# Reading an Interface One Replacement at a Time: A Minibinder Against Spore Coat Protein Z

The target is spore coat protein Z from Bacillaceae, a component of the outer layers of bacterial spores. The binder is a minibinder of 92 residues. The site poses a mixed chemical problem. Part of it is greasy, part is glycine-rich loop with exposed backbone, and one edge is polar with a negative charge. A binder has to bury hydrophobic side chains while still satisfying the polar groups around them.

Structures and outcomes alike are computed, not measured: each verdict on binding rests on how favorably a structure prediction model judged the interface.

Target sequence: MGCDCNTSFINGSHKSAIACKINGVIQQDCPSGEQTYIQCAHPVPITVSILNTGVPLTSCDMTARLKGPGPDAVVTIAPAQRKVLCSDRATELTIECTGGGVLGTCVGIFEGCVGAVNS

Starting binder sequence: GLLIRRVGNYRVVILLVGEYVVPLGIGKTDEEAIKTYREVEKIIKNPEELVKDPKKFVKKYPKIFKEVRRQFKKLSLSERLKIVDDNRELLQ

Computed backbone of the complex, before any changes:
């Protein structure tokens, strides 16, 4: 049941195909534990840009993690901030929603690439 | 300053100062919202303090923020997200 990108994405080796592009919407309660937004069966390179589309003081912070065999790549993204997170060997992207935002929410978007680019 | 915004079936009491839009109360009727509006207005005498130091402002009024968070937890995530959208619209 792992990441769909590793098994269903066809990259033509002779074309140096663009890796699987992935995006999604983040909507969570705050506080909340980690929620998974990307899941892969094998460790793969992941680069993801995450925008917290929340409102300061109203919405919560996001702690994003790219998990894998090694230490997590971690960033905290406040409302109205965009940050990029990279790992060469990731199996999972999670978002944990924290802080004291009045509406008790995290909202955002992520965009990124999963898998090798230019073989 | 303080204002009341209609969001779906709710009336939201909002403090709008500088670049900050902060919900401070919610009601199902105009009367409930006006009551909350007047209570907040009575307590928060210097709303400009919000711009100066937002974290200190939140700590200065712990009863208001605790109560409003409790009220918003009663709403569904979808309802709360609509209020986030309304707040974002006010910043534009």
């Amino acid at each position: 049941m792992g990441c769909d990108c590793n098994t269903s994405f066809i990259n033509g080796s002779h074309k140096s195909a663009i890796a699987c592009k992935i995006n999604g919407v983040i909507q969570q309660d705050c506080p909340s534990g980690e929620q998974t937004y990307i899941q892969c069966a094998h460790p793969v390179p992941i680069t993801v840009s995450i925008l917290n589309t929340g409102v300061p003081l109203t919405s919560c912070d996001m702690t994003a993690r790219l998990k894998g065999p090694g230490p997590d790549a971690v960033v905290t993204i406040a409302p109205a901030q965009r940050k990029v997170l990279c790992s060469d060997r990731a199996t999972e992207l999670t978002i944990e929603c924290t802080g004291g935002g009045v509406l008790g929410t995290c909202v955002g978007i992520f965009e990124g690439c999963v898998g090798a680019v230019n073989s | 300053g303080l204002l009341i915004r209609r969001v779906g079936n709710y009336r939201v009491v909002i403090l709008l100062v500088g670049e900050y839009v902060v919900p401070l109360g919610i009601g199902k009727t105009d009367e409930e919202a006006i009551k909350t509006y007047r209570e907040v207005e009575k307590i928060i005498k210097n709303p400009e303090e919000l711009v100066k130091d937002p974290k200190k402002f939140v700590k200065k009024y712990p009863k208001i923020f605790k109560e409003v968070r409790r009220q918003f937890k009663k709403l569904s995530l979808s309802e709360r997200l609509k209020i986030v959208d309304d707040n974002r619209e006010l910043l534009q």

On the target, V55, P56, L57, V102 and L103 supplied the greasy surface, G100, G101 and G104 the exposed loop backbone, and Q27, Q28 and D29 the polar edge. The starting binder met them with strand 3 and helices 3, 4 and 5. At each step, replacements were tried on the incumbent, the best design so far. Try to guess each outcome before reading on.

## 1. R69M + F72I + I83F

Two of these binder residues sat on helix 4 and one on helix 5. The side chain of R69 hydrogen-bonded to the backbone of target G100 and lay against V102. F72 covered V102 and L103, and I83 covered L103.

For R69M + F72I + I83F, binding was predicted to deteriorate greatly versus the incumbent, which was kept. The model gave no dependable placement for the new side chains, so there were no new contacts to read. Methionine cannot replace arginine's polar contact, which may have contributed, but the three effects cannot be separated here.

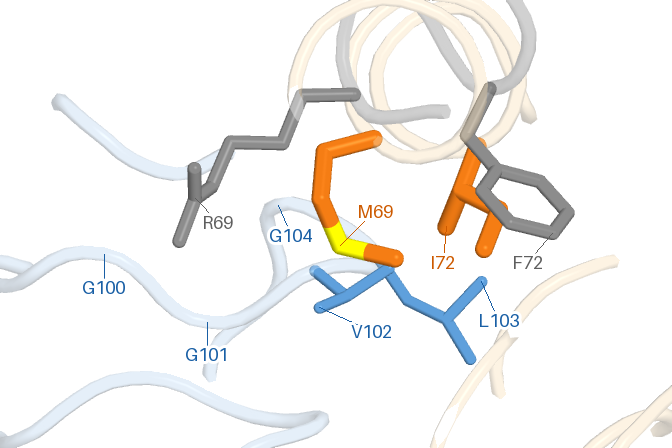
Close-up of R69M and F72I laid onto the earlier design's pose, near target residues G100, G101, V102, L103 and G104, with old side chains gray, new ones orange and the target blue. In every panel, a dashed line is a polar contact in that particular model; the text goes by what most predictions agree on, which may be fewer bonds.

## 2. V21T

V21 sat on strand 3 of the binder, where its backbone hydrogen-bonded to target T58.

Predicted affinity after V21T stood about level with that of the incumbent, which stayed in place. T21 made the same backbone hydrogen bond. That probably explains the result: the contact belonged to the main chain, which a change of side chain can leave intact.

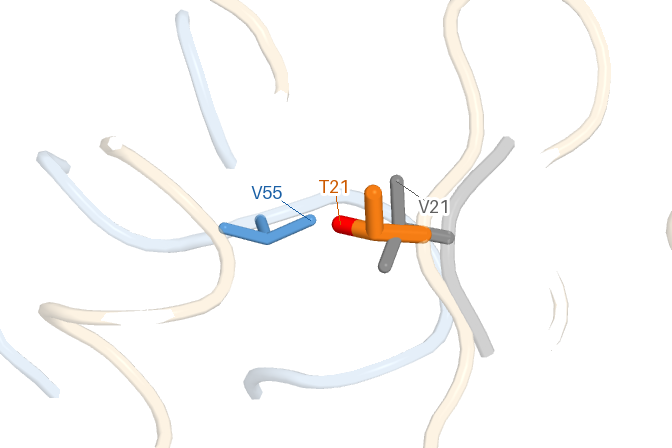
Close-up of V21T, with target residue V55 drawn.

## 3. E79S

E79, on helix 5 of the binder, had no steady contact with the target. The replacement exchanged a charged side chain for a small polar one.

The modeled complex suggested that E79S did not noticeably change binding versus the incumbent, and the design was not carried forward. S79 had no steady contact either, so the interface likely had little to gain or lose at this position.

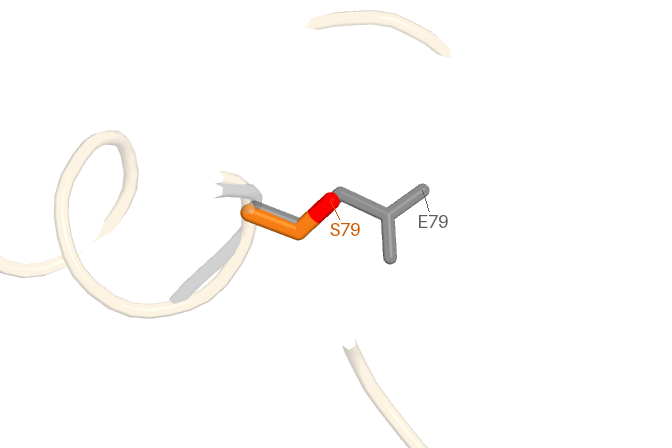
Close-up of E79S, where no target residue is close enough to be drawn.

## 4. F72W + L77I + V84A

The incumbent was still the starting design. Its F72, on helix 4, covered target V102 and L103. On helix 5, L77 lay against Q28, D29 and T105, while V84 touched L103.

With F72W + L77I + V84A, the predicted affinity of the binder for the target fell sharply, and the incumbent stayed. No trustworthy pose emerged for the new residues. All three replacements altered the size or shape of a hydrophobic side chain in contact with the target, so a poorer fit is a reasonable inference, but this step cannot say which one mattered.

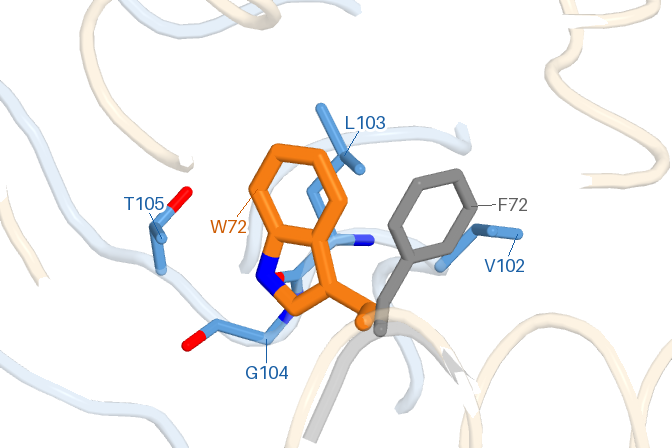
Close-up of F72W laid onto the earlier design's pose, near target residues V102, L103, G104 and T105.

## 5. R80L

R80, on helix 5 of the binder, did several jobs at once. It formed a salt bridge with target D29, its side chain hydrogen-bonded to the backbone of L103 and G104, and it lay against T105.

R80L was predicted to weaken binding to the target severely, so the incumbent remained. L80 had no reliable modeled position. Leucine is uncharged and cannot hydrogen-bond through its side chain, so the likely cost was the loss of a partner for D29 and the loop backbone.

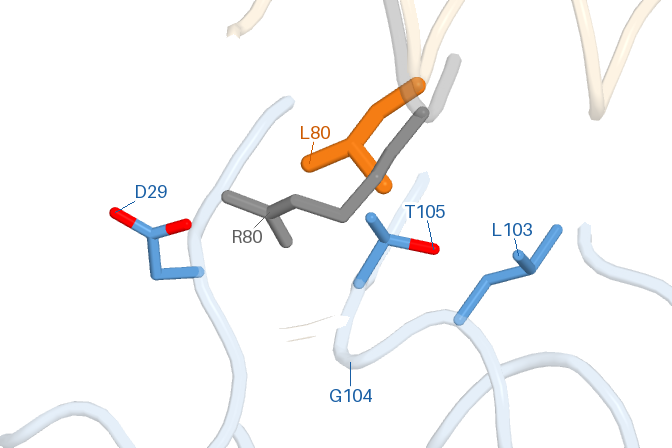
Close-up of R80L laid onto the earlier design's pose, near target residues D29, L103, G104 and T105.

## 6. R69T

Here R69 was replaced alone. As before, its side chain hydrogen-bonded to the backbone of target G100 and rested on V102.

For R69T, binding was predicted to deteriorate greatly versus the incumbent, which was retained. T69 made only a glancing contact with V102, and binder residues L77 and R80 both lost their contact with T105. Threonine is polar but much shorter than arginine, so it probably could not cover the same ground.

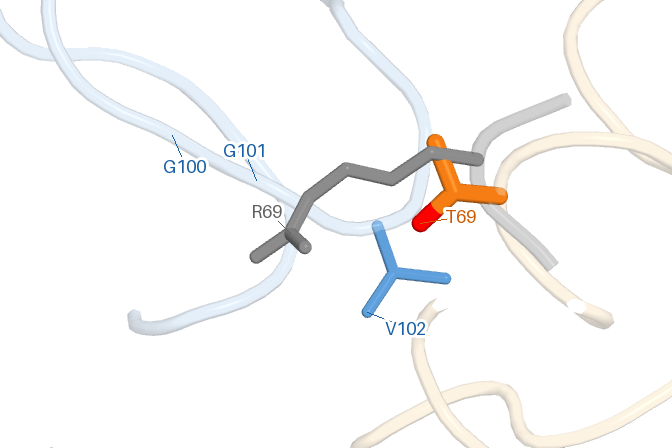
Close-up of R69T, with target residues G100, G101 and V102 drawn.

## 7. K55Y + S78D + N87H

K55 on helix 3 and S78 on helix 5 of the binder had no steady target contact. N87, also on helix 5, only grazed V55, T58 and L103.

Predicted affinity after K55Y + S78D + N87H stood above that of the incumbent, and all three replacements were carried forward. Y55 now covered target L57 and H87 lay against V55, while D78 still had no steady contact. In exchange, binder Y20 lost its contact with L57, and V21 its backbone hydrogen bond to T58. New aromatic contact with greasy target residues may have helped, but the gain belongs to the set.

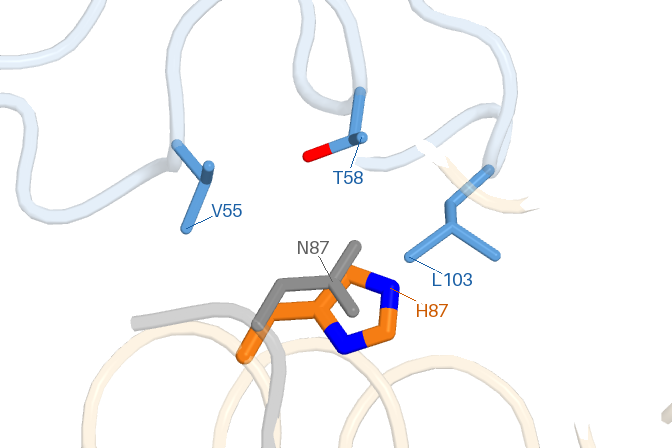
Close-up of N87H, with target residues V55, T58 and L103 drawn.

## 8. P23L

P23, on strand 3 of the new incumbent, touched T58, V102 and L103 on the target. The replacement kept the position hydrophobic but gave it a longer, more flexible side chain.

The modeled complex suggested that P23L greatly loosened binding versus the incumbent, which was kept. L23 held only L103. Elsewhere on the binder, V58 gained V102, F72 gained T105 and L77 gained Q27, but R69 lost its hydrogen bond to the backbone of G100, and L77 lost Q28 and D29. Leucine's different shape probably suited this spot less well, hydrophobic though it is.

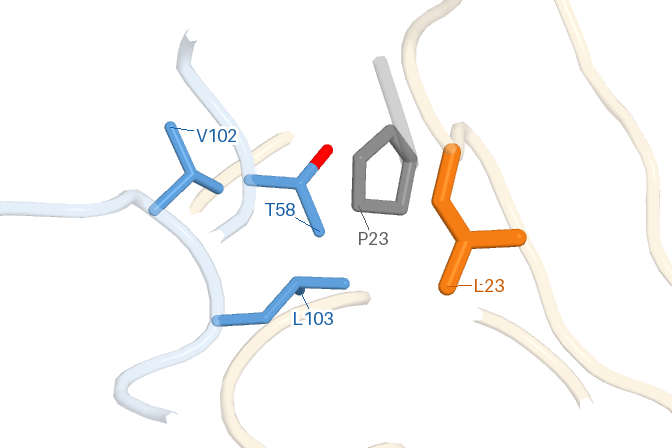
Close-up of P23L, with target residues T58, V102 and L103 drawn.

## 9. Y55D + R80Y + V84I

In the incumbent, Y55 on helix 3 covered target L57. On helix 5, R80 paired with D29, hydrogen-bonded through its side chain to the backbone of L103 and G104, and touched T105, while V84 lay against L103.

With Y55D + R80Y + V84I, the predicted affinity of the binder for the target fell by a large margin, and the incumbent stood. No dependable pose was available. Removing the positive charge that faced D29 is one plausible cause, though the trio alone cannot prove it.

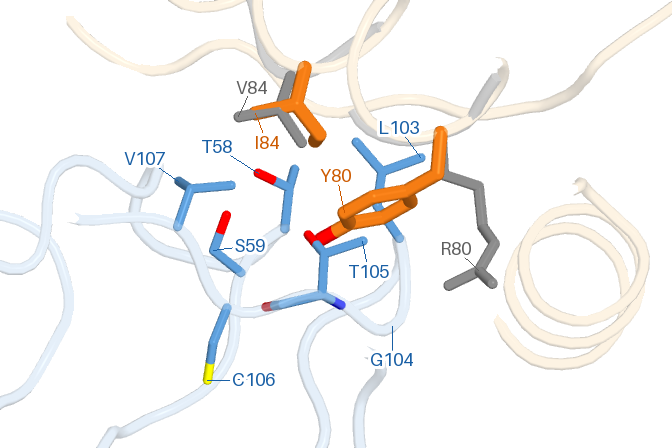
Close-up of R80Y and V84I laid onto the earlier design's pose, near target residues T58, S59, L103, G104, T105, C106 and V107.

## 10. L77Y

L77, on helix 5 of the binder, lay against Q28, D29 and T105, at the target's polar edge. The replacement brought in a larger aromatic side chain with a hydroxyl group.

L77Y was predicted to leave binding to the target about unchanged, and it was not adopted. Y77 touched Q27, Q28, D29, T105 and V107, and its side chain hydrogen-bonded to the backbone of Q28 and C106. Meanwhile, binder P23 lost T58, V58 lost L57 and V84 lost L103. The local gains were perhaps offset by these losses of hydrophobic and loop contact.

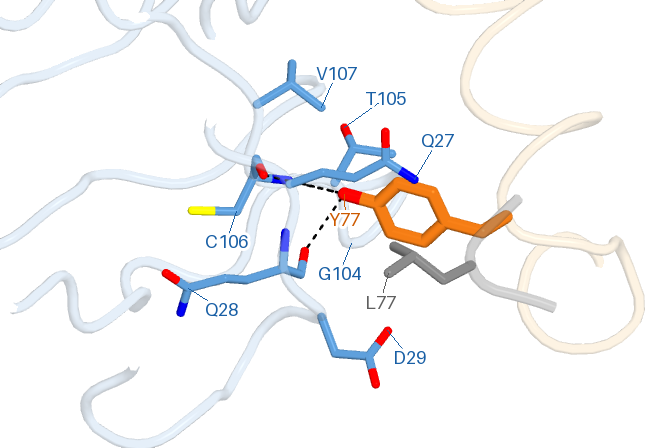
Close-up of L77Y, with target residues Q27, Q28, D29, G104, T105, C106 and V107 drawn.

## 11. F65D

F65, on helix 4 of the binder, rested on target V102. The replacement put a negatively charged side chain in place of a large aromatic one.

For F65D, binding was predicted to deteriorate greatly versus the incumbent, which remained. The model offered no reliable placement for D65. A charged side chain is a poor partner for valine, which is the likely reason.

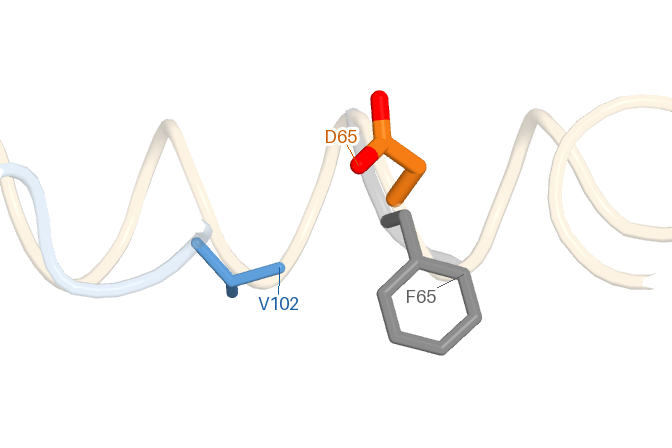
Close-up of F65D laid onto the earlier design's pose, near target residue V102.

## 12. L81A

L81, on helix 5 of the binder, lay against Q27, T105 and V107. The replacement cut most of that side chain away.

Predicted affinity after L81A stood above that of the incumbent, and the replacement was carried forward. A81 only brushed Q27 and V107. Around it, however, the side chain of binder K73 gained a hydrogen bond to the backbone of C30, D78 gained one to Q27, and L77 gained contact with Q27. The smaller residue may have made room for its neighbors to reach the polar edge.

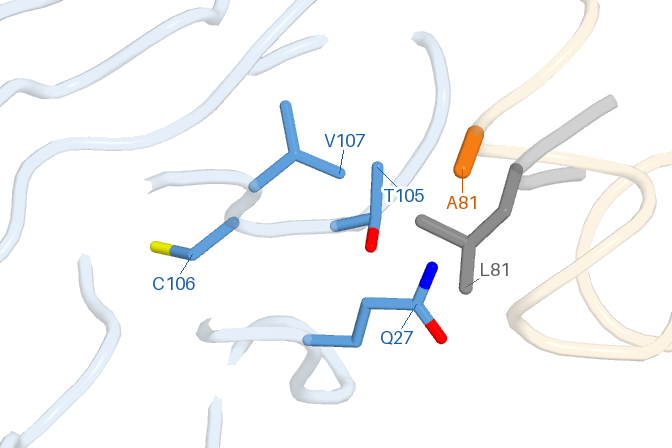
Close-up of L81A, with target residues Q27, T105, C106 and V107 drawn.

## 13. F72V

In this incumbent, F72 on helix 4 touched only L103 of the target. The replacement was smaller but still hydrophobic.

The modeled complex suggested that F72V tightened binding versus the incumbent, so it too was carried forward. V72 kept the contact with L103, and V21 regained its backbone hydrogen bond to T58. Against that, K73 lost its hydrogen bond to the backbone of C30, and H87 its contact with T58. Valine was evidently enough to hold L103 in the model, but this mixed exchange does not fully explain the gain.

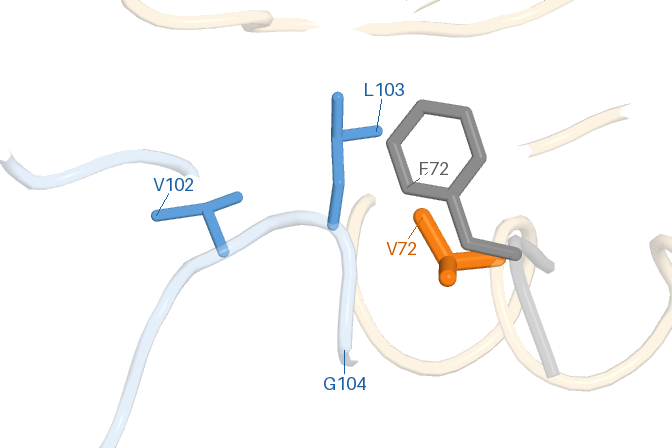
Close-up of F72V, with target residues V102, L103 and G104 drawn.

## 14. Y55E

Y55, on helix 3 of the binder, covered target L57. This replacement tested an acidic side chain there on its own.

With Y55E, the predicted affinity of the binder for the target fell sharply, and the incumbent was kept. E55 lost L57 and made only faint contact with A80 of the target, while binder R69 lost a hydrogen bond to the backbone of G101. A negative charge is unlikely to substitute for an aromatic ring against leucine.

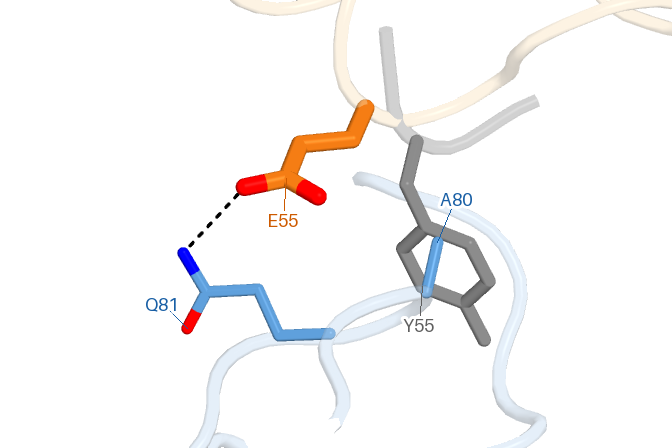
Close-up of Y55E, with the old binder laid onto the new pose and target residues A80 and Q81 drawn.

## 15. V22I

V22, on strand 3 of the binder, lay against L57 and V102. Isoleucine is only slightly larger and equally hydrophobic.

V22I was predicted to leave binding to the target about unchanged, and the incumbent stayed. I22 touched the same two residues, as might be expected from so conservative a change.

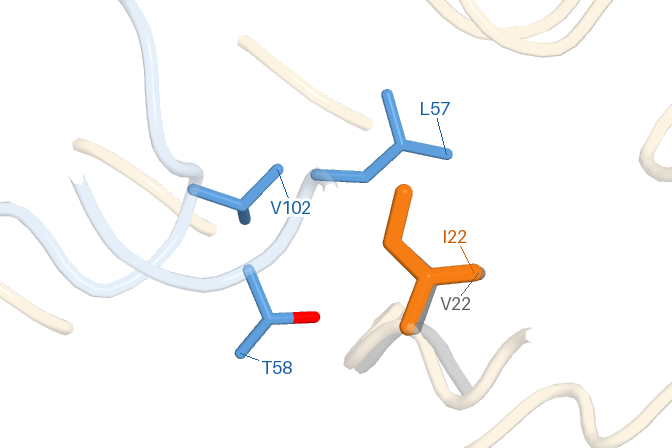
Close-up of V22I, with target residues L57, T58 and V102 drawn.

## 16. V84A

V84, on helix 5 of the binder, now touched G54, L103 and V107. Step 4 had included this same replacement, but alongside two others and in an earlier incumbent.

For V84A alone, binding was predicted to deteriorate greatly versus the incumbent, which was retained. No confident position was modeled for A84. Alanine is smaller than valine, so lost hydrophobic contact is the probable cause.

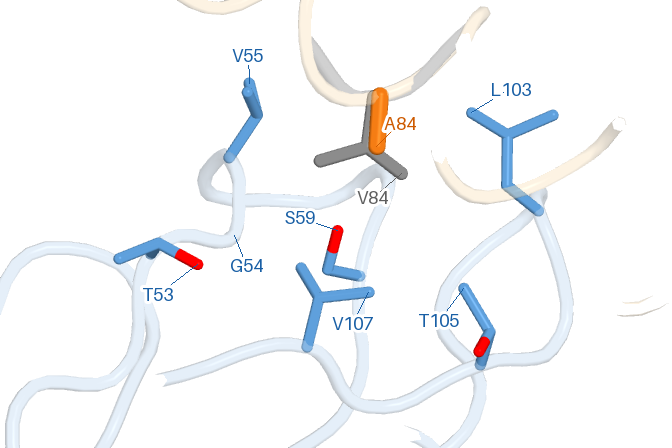
Close-up of V84A laid onto the earlier design's pose, near target residues T53, G54, V55, S59, L103, T105 and V107.

## 17. R80Y

R80, on helix 5 of the binder, still paired with target D29. Its side chain also hydrogen-bonded to the backbone of G104 and touched T105. Step 9 had tried tyrosine here only in company.

Predicted affinity after R80Y stood far below that of the incumbent, which was kept. Y80 had no dependable pose. Tyrosine can form hydrogen bonds but carries no positive charge, so it probably could not answer D29 as arginine did.

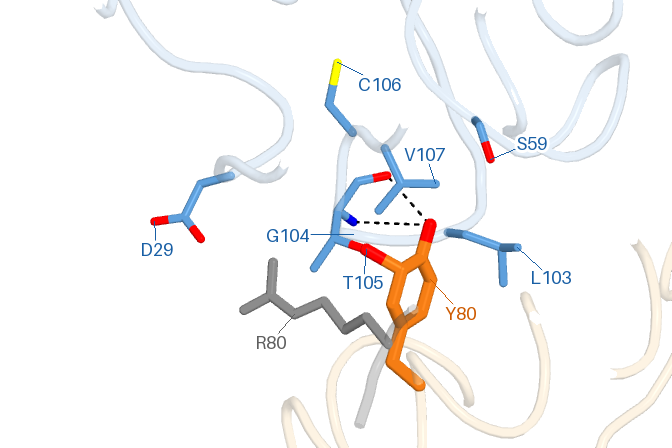
Close-up of R80Y, with target residues D29, S59, L103, G104, T105, C106 and V107 drawn.

## 18. V58W

V58, on helix 3 of the binder, lay against target L57. The replacement stayed hydrophobic but was far bulkier.

The modeled complex suggested that V58W greatly loosened binding versus the incumbent, which stood. W58 had no trustworthy placement. The likely problem was size, since tryptophan needs much more room than valine.

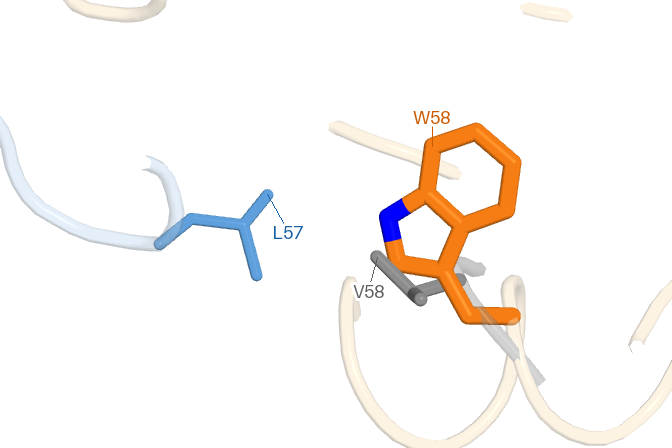
Close-up of V58W laid onto the earlier design's pose, near target residue L57.

## The best design

The incumbent from step 13 was the overall best. It carried K55Y + S78D + N87H + L81A + F72V and was predicted to bind far better than the starting design, through a confidently modeled interface. In that model, K73 formed a salt bridge with target D29 alongside R80, and D78 hydrogen-bonded to Q27.

Final binder sequence: GLLIRRVGNYRVVILLVGEYVVPLGIGKTDEEAIKTYREVEKIIKNPEELVKDPYKFVKKYPKIFKEVRRQVKKLSLDERAKIVDDHRELLQ

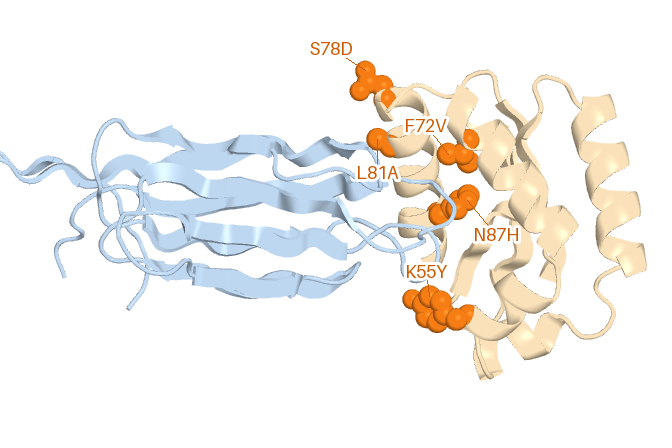
The whole final complex, with the target pale blue, the binder pale orange, and the side chains that differ from the start shown as orange spheres.

## What this target wants from a binder

The predictions favor arginine at binder positions 80 and 69. At 80, it answered D29 and the loop backbone, and neither leucine nor tyrosine replaced it. At 69, it reached the glycine backbone while covering V102, and threonine fell short.

The greasy loops favor hydrophobic side chains of the right size. Against V102, F65 should not become aspartate. Valine suited positions 84 and 58, where alanine and tryptophan, respectively, failed. P23 was preferred to leucine. At 72, valine improved on phenylalanine, while isoleucine and tryptophan were tried only in company and remain unresolved. At 55, tyrosine arrived as part of a successful set, and glutamate in its place was strongly disfavored.

Along the polar edge, a small residue at 81 was favored, perhaps because it gave K73, L77 and D78 better access. Positions 21, 22, 77 and 79 each tolerated the one single replacement tried there. What to avoid is acid against the greasy loops, loss of the arginines, and the assumption that a bigger side chain or a longer list of contacts must mean tighter predicted binding.